Minibinder design against a Sistotremastrum plastocyanin-like domain-containing protein

The target is a plastocyanin-like domain-containing protein from Sistotremastrum, and the sequence used may be a single domain of it. The site lies mostly on beta strands and mixes hydrophobic side chains with polar and charged ones.

Target sequence: MPSLTTAYEVLLEVTNDTSDPITVEILREGIVWNSGPVILLRPHEGLTLILEAGSTYKYTFKNTNARVANVKVRSWRDLNLGVMDVFPSTMPSRMPGIGAVTVQPVEGVTINYIHRDVRSCPPS

Starting minibinder, 63 residues: SRLRDYLAVLESLPATVTRLRNGYRIRFTADRPFRDPSGRRLGEIVVYLDRRGRVLAIPERPQ

A model of the two together, with the target as the first chain:
């Protein structure tokens, strides 16, 4: 843990280095994590996310293949994250259950993939 | 800081504020003299804020 007592900002620079659009939902911390802005990120577009160093932030990434990734970030330094880091071409196939796969593509970033049953089962 | 550099430039530009469910989106009209911290040229500047006015995100769209 850094010993700094002064709050400072770090940047998470997200780049869509894929050929498909994705959305990034910014979750707001409160009593529970709840919905915030949803930002479309077309191929080659970037998004700078502003974080307080050492605080936890959550984002939901969705791609055109209905895959959902919950991205949790806690960092004391600037980070770069490509959409290919979130949805790699070799990403594990559909997982049974919810939130079964967790990966850490770079230090400070933890990703939990959500598999939703899109068949006739109720989504709620 | 880099955020302060963004804010200083944005305060001089015409702005349109849109209320969102849990925050605000501010769109600034810029002619093209503005660059982000990485040096990329920005044609339209959009900033997402939370309900307290804290900056959450700045989309970067290369031209």
């Amino acid at each position: 843990m850094p010993s700094l007592t002064t709050a400072y900002e770090v940047l998470l620079e997200v780049t869509n280095d894929t050929s498909d659009p994705i959305t990034v939902e910014i979750l707001r911390e409160g009593i529970v994590w709840n919905s915030g802005p949803v930002i479309l990120l077309r191929p080659h577009e970037g998004l700078t996310l502003i974080l307080e160093a050492g605080s936890t932030y959550k984002y939901t990434f969705k791609n055109t293949n209905a895959r959902v990734a919950n991205v949790k970030v806690r960092s004391w330094r600037d980070l770069n994250l490509g959409v290919m880091d979130v949805f790699p071409s070799t990403m594990p196939s559909r997982m049974p259950g919810i939130g079964a796969v967790t990966v850490q593509p770079v230090e400070g970033v933890t990703i939990n993939y959500i598999h939703r049953d899109v068949r006739s089962c109720p989504p709620s | 800081s880099r955020l302060r550099d963004y804010l200083a430039v944005l305060e001089s530009l015409p702005a349109t504020v849109t209320r969102l469910r849990n925050g605000y989106r501010i769109r600034f009209t810029a002619d093209r003299p503005f660059r982000d911290p990485s040096g990329r040229r920005l044609g339209e500047i959009v900033v997402y804020l939370d309900r307290r006015g804290r900056v959450l995100a700045i989309p970067e769209r290369p031209q």

All structures and binding effects described here are predicted by computation, not measured in a laboratory. Each variant is made from the best design so far and compared with it. Swaps are always in the binder, and target residues are labelled as such.

1. L3N puts a polar amide in the first helix, where leucine only grazes target E9. The variant comes out behind in the prediction. It cannot be placed reliably on the target, so the cause is uncertain, though asparagine generally suits helices less well than leucine.

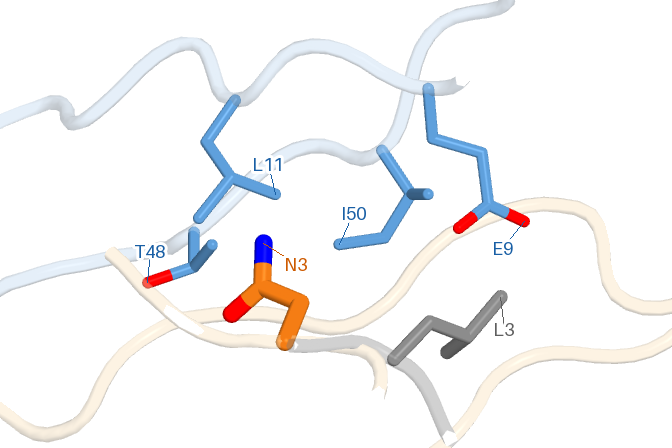
L3N overlaid on the starting pose near target E9, L11, T48 and I50, with the old side chain gray, the new one orange and target residues blue. Only one of the repeated predictions is pictured each time, with dashes for its possible hydrogen bonds; the discussion ignores those that don't recur across predictions.

2. I58T and E60K both alter the fourth strand. I58 makes a backbone hydrogen bond with target T48, while E60 pairs with the backbone of target G46, hydrogen-bonds to target T48 and sits near the like-charged target E13. Together the swaps are expected to hurt. No dependable complex emerges, and their effects cannot be separated.

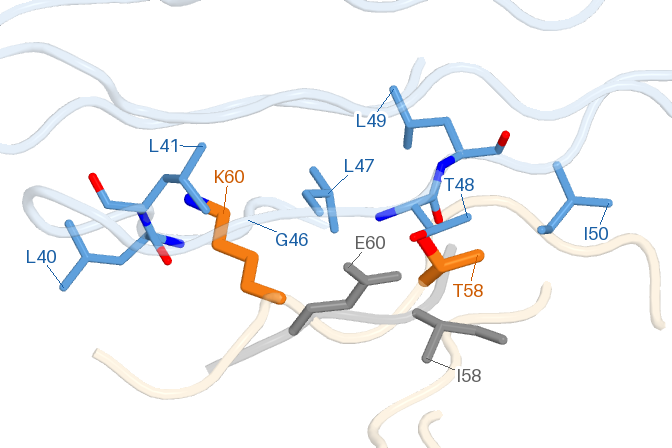
I58T and E60K overlaid on the starting pose, beside target L40, L41 and G46 through I50.

3. V55A trims a loop valine that rests against target I50. The swap is computed to be unfavorable. The binder's placement becomes uncertain, perhaps because alanine offers less hydrophobic surface.

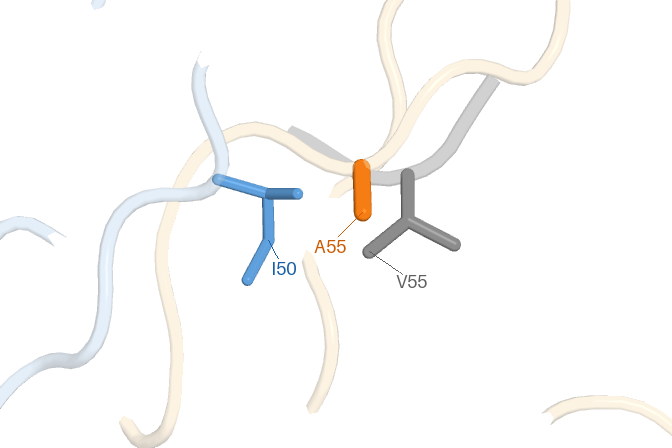
V55A overlaid on the starting pose, next to target I50.

4. Y48W enlarges an aromatic residue of the third strand that lies against target P37 and I39. This variant is inferior by the score. Its modelled position is too uncertain to show what the larger ring does.

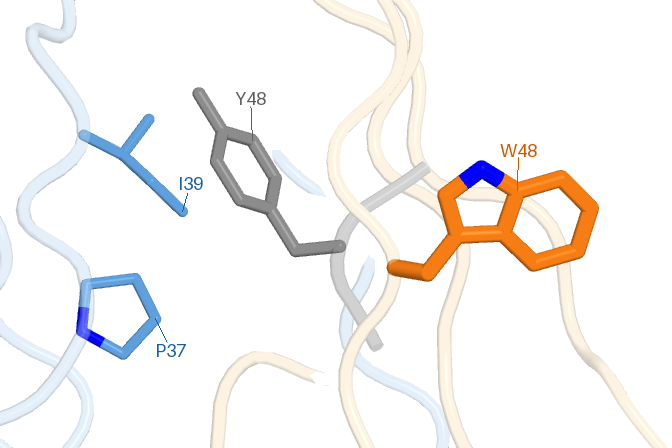
Y48W with target P37 and I39.

5. I58M puts a flexible, unbranched side chain where isoleucine pairs its backbone with target T48. The prediction puts it behind. There is no trustworthy pose, but losing a branched residue that favors strands may contribute.

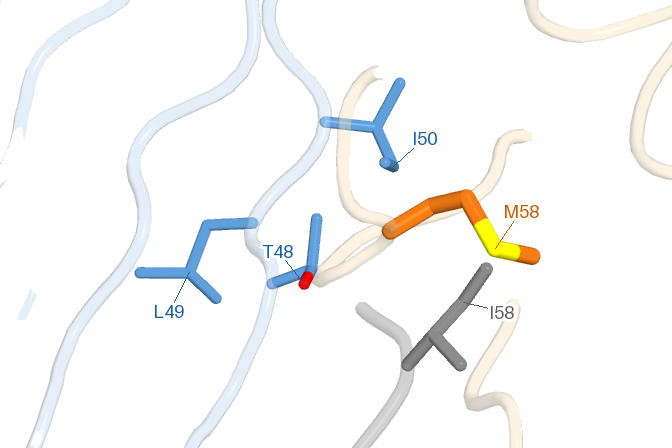
I58M overlaid on the starting pose, near target T48, L49 and I50.

6. I58S makes the same partner of target T48 small and polar. The swap is expected to hurt. Again the complex is poorly defined; serine may lack the hydrophobic bulk that supports this strand.

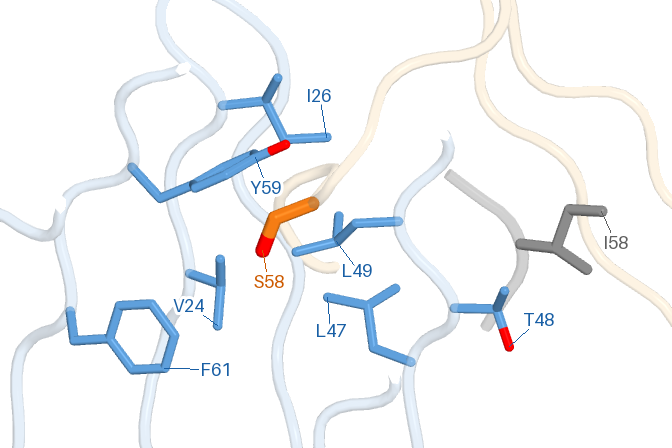
I58S overlaid on the starting pose, with target residues including I26, L47, T48 and L49.

7. D50E lengthens an acidic loop residue that just brushes target R28. The result is computed to be unfavorable. The charge is unchanged, and without a reliable placement the contacts offer no explanation.

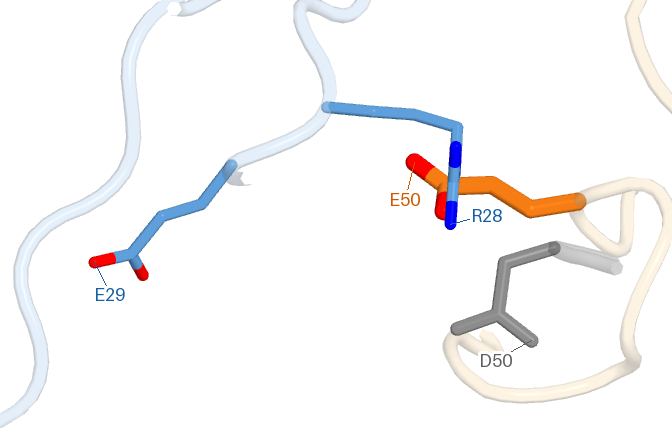
D50E overlaid on the starting pose, near target R28 and E29.

8. P59Q replaces a proline of the fourth strand that leans on target L47. The variant comes out far ahead in the prediction and becomes the best design so far. Q59 keeps that contact and adds hydrogen bonds to target E45 and the backbone of target L40. Binder L3 gains contact with target I50, while binder E60 leaves the like-charged target E13 and loses its pairing with target G46. Glutamine probably helps by reaching polar groups that proline cannot bond to, and removing the ring may also relax the strand.

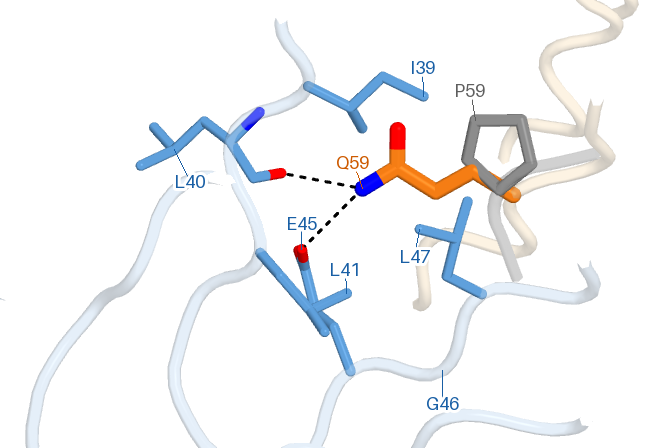
P59Q among target residues including L40, E45 and L47.

9. A57M enlarges an alanine of the fourth strand that lightly meets target I26, I39 and L47 through I50. By the score, it is far inferior. Methionine presses against target I26, I39, L47 and L49, which looks like a good hydrophobic match. The likely trouble is that the space is too tight for it.

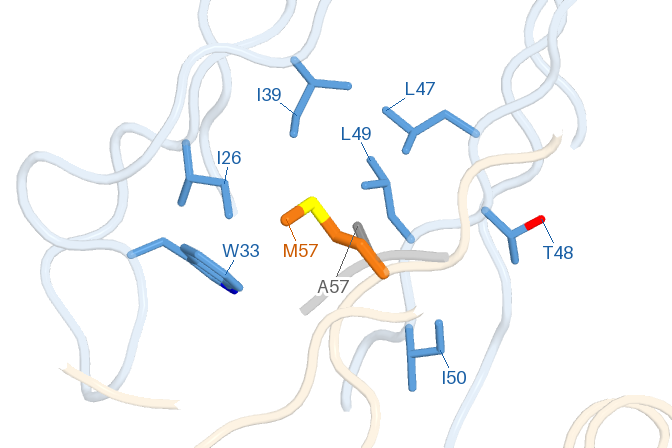
A57M among target residues including I26, I39, L47 and L49.

10. S12R changes a helix residue with no lasting target contact, and Q59P removes the glutamine bonded to target L40 and E45. The pair is expected to hurt greatly. R12 finds no partner, and P59 retains only target L47; binder R2 also loses target L11 and its salt bridge to target D78. Given variant 8, the proline is the probable cause.

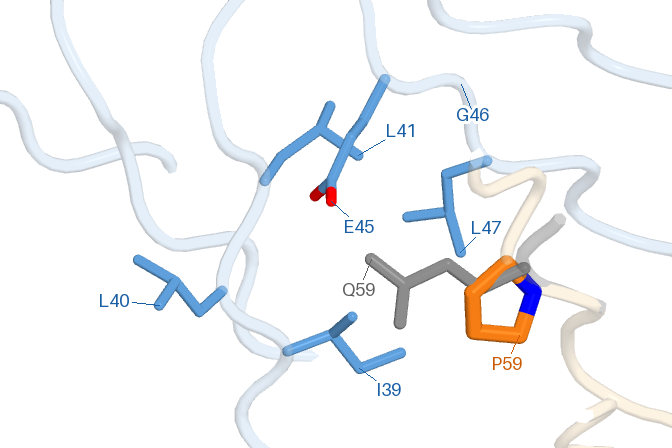
Q59P among target residues including L40, E45 and L47.

11. L56Y changes a leucine of the fourth strand that contacts target P37 and pairs its backbone with target I50. It falls behind in the prediction. Tyrosine keeps both interactions and reaches target I26, and binder R54 gains a salt bridge to target E9. However, binder R2 loses target D78 and binder L3 loses target E9, so fitting the ring may shift the binder at a net cost.

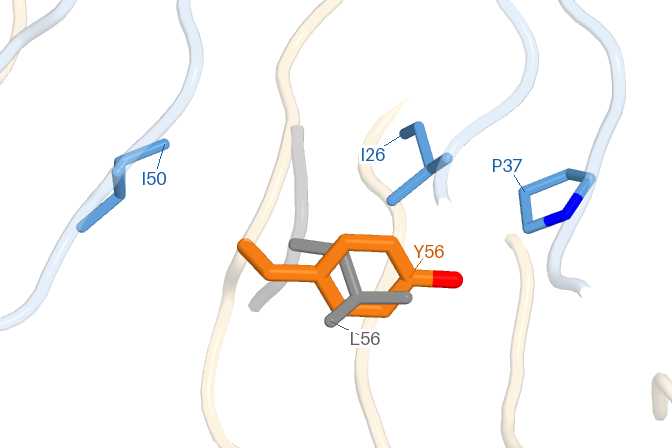
L56Y with target I26, P37 and I50.

12. I58F places an aromatic ring on the residue paired with the backbone of target T48. The swap is computed to be unfavorable. The backbone bond survives and the ring lies against target T48 and I50, but binder R2 loses its salt bridge to target D78. The added contact apparently does not repay the adjustment around it.

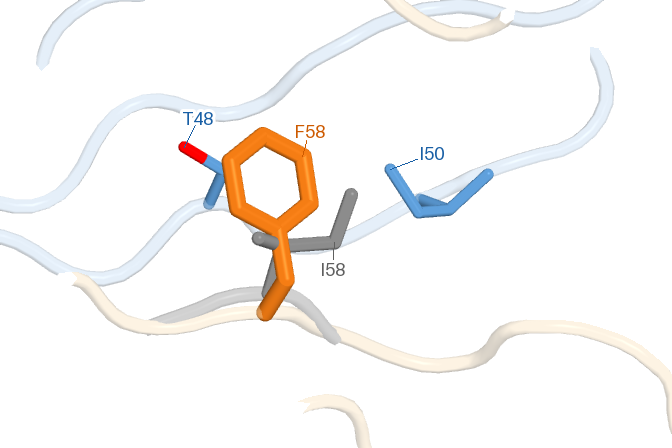
I58F with target T48 and I50.

13. Y48W is tried again, now in the design carrying Q59, where tyrosine still lies against target P37 and I39. The variant is superior by the score and is carried forward. Tryptophan keeps the same partners. Elsewhere, binder F34 settles against target L11 and T48 and binder R35 against target E13, while binder R2 leaves target L11. The larger ring may seat the binder so that this loop reaches the target. Since variant 4 differs only at position 59, the predicted benefit depends on that background.

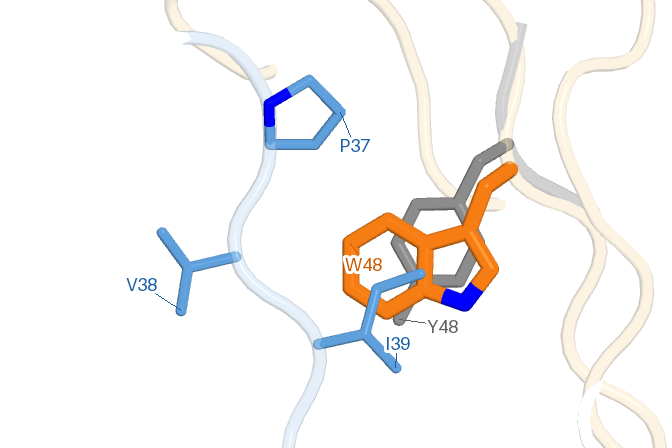
Y48W with target P37, V38 and I39.

14. V55I enlarges a valine that now only skims target I50, and Q59L replaces the amide bonded to target L40 and E45. The combination comes out behind in the prediction. I55 meets target I50 more fully and L59 keeps target L47, but the glutamine's hydrogen bonds vanish, as does the packing of binder F34 and R35. Leucine's inability to make those bonds is a plausible cause, though neither swap is isolated.

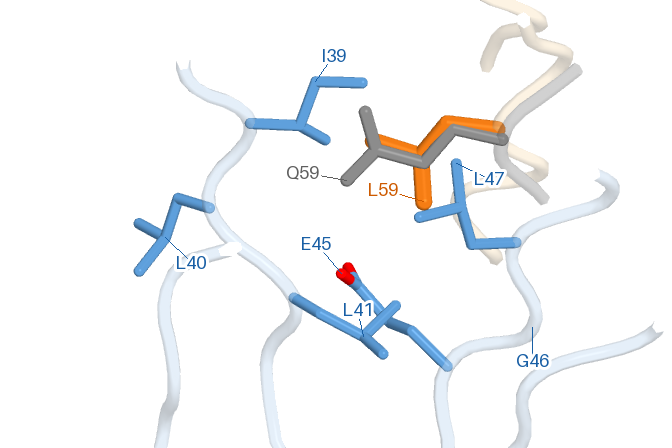
Q59L among target residues including L40, E45 and L47.

15. Y24W alters a residue of the second strand that has no regular partner on the target. It is expected to hurt. W24 has none either, yet binder F34 and R35 lose their packing against the target, suggesting an effect passed through the binder's own fold.

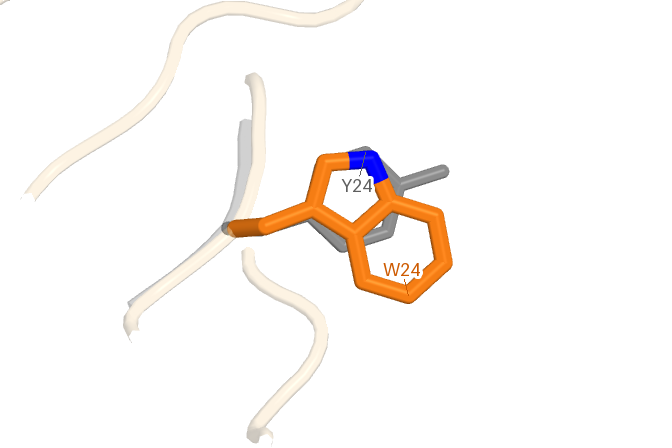
Y24W, with no target residue close enough to draw.

16. V9I changes a helix residue without sustained target contact, and N22T changes a loop residue that touches target R28 and hydrogen-bonds to the backbone of target S35. The pair is computed to be favorable, and both swaps join the best design so far. I9 stays off the interface, while T22 now sits against target G36 and P37. Threonine's methyl group may suit that small nonpolar surface, or isoleucine may improve the binder's internal packing; the credit cannot be assigned.

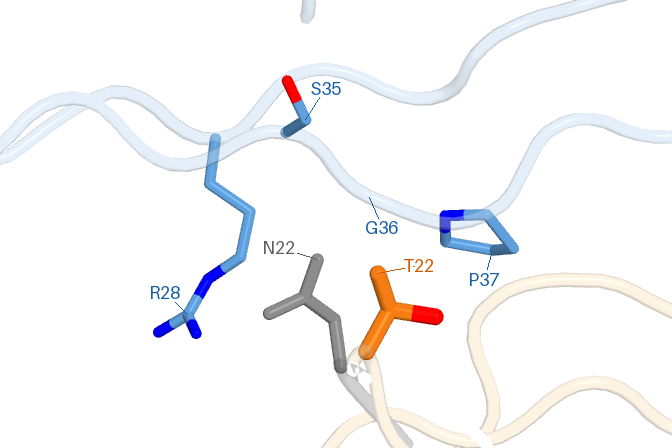
N22T with target R28, S35, G36 and P37.

17. L3K replaces a leucine touching target E9 and I50. It comes with R35N, which shortens an arginine that forms a salt bridge with target E13 and hydrogen bonds to target T15 and the backbone of target V14. The variant lands far behind in the prediction. K3 forms a salt bridge with target E9 but gives up target I50, N35 holds on to nothing, and binder F34 loses target L11 and T48. Losing the arginine's network probably matters, although L3K may share the blame.

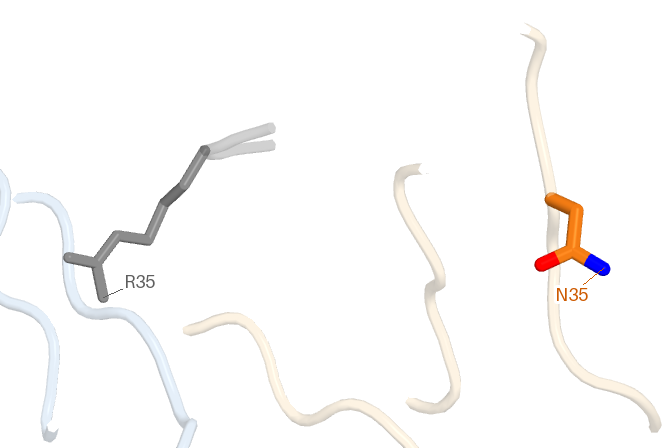
R35N, with the old binder overlaid on the new pose and no target residue close enough to draw.

18. S38R adds a positive charge at a loop position that makes no consistent target contact. The result is inferior by the score. R38 forms a salt bridge with target E13, but binder R2 loses its own bridge to that residue and binder F34 loses its contacts. The new arginine seems to compete for an acid that already has partners.

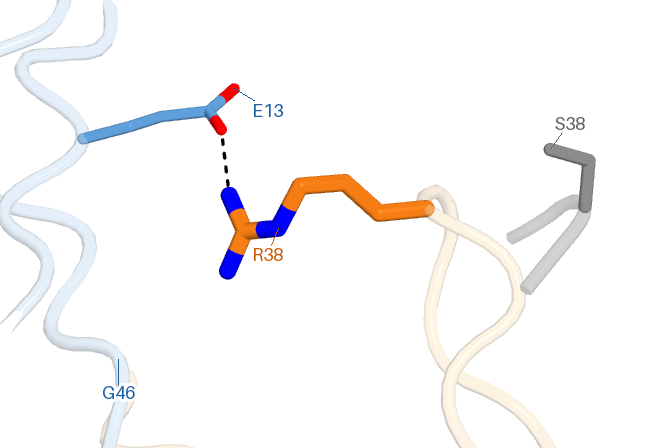
S38R near target E13 and G46, with the old binder overlaid on the new pose.

19. I58V removes one carbon from the residue whose backbone pairs with target T48. The swap is computed to be strongly unfavorable. The backbone bond remains, but binder F34 and R35 lose their packing against target L11, T48 and E13. Valine also favors strands, so isoleucine's exact shape seems to matter, perhaps as a support for that loop.

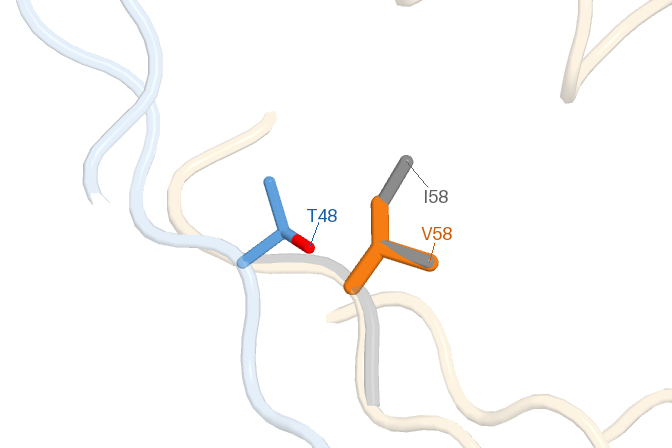
I58V with target T48.

The best design overall is variant 16, which carries V9I, N22T, Y48W and P59Q. It comes out far ahead of the start in the prediction, and its interface is modelled with confidence.

Final sequence: SRLRDYLAILESLPATVTRLRTGYRIRFTADRPFRDPSGRRLGEIVVWLDRRGRVLAIQERPQ

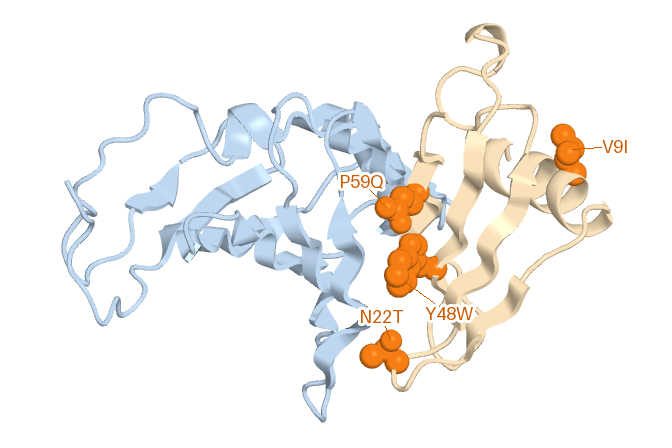
The whole final complex, with the target pale blue, the binder pale orange and side chains that differ from the start shown as orange spheres.

For this target, the predictions favor a binder strand that pairs its backbone at positions 56, 58 and 60 with target I50, T48 and G46. Along it they prefer leucine at 56, a small alanine at 57 against target L49, isoleucine at 58 and, most clearly, glutamine at 59 to hydrogen-bond with target L40 and E45. Binder R61 adds a salt bridge to target E45, though it is never varied.

On one flank, the favored design covers target P37 and I39 with tryptophan at 48, provided Q59 is present, and sets threonine 22 against target G36 and P37. On the other, hydrophobic L3 and F34 meet target I50 and L11, while arginines 2 and 35 pair with target E13. The predictions argue against proline at 59, extra bulk at 24, 56 or 57, every replacement tried at 58, a polar residue at 3 and a competing arginine at 38. A new local contact is not expected to help when it displaces the binder's F34 and R35 loop.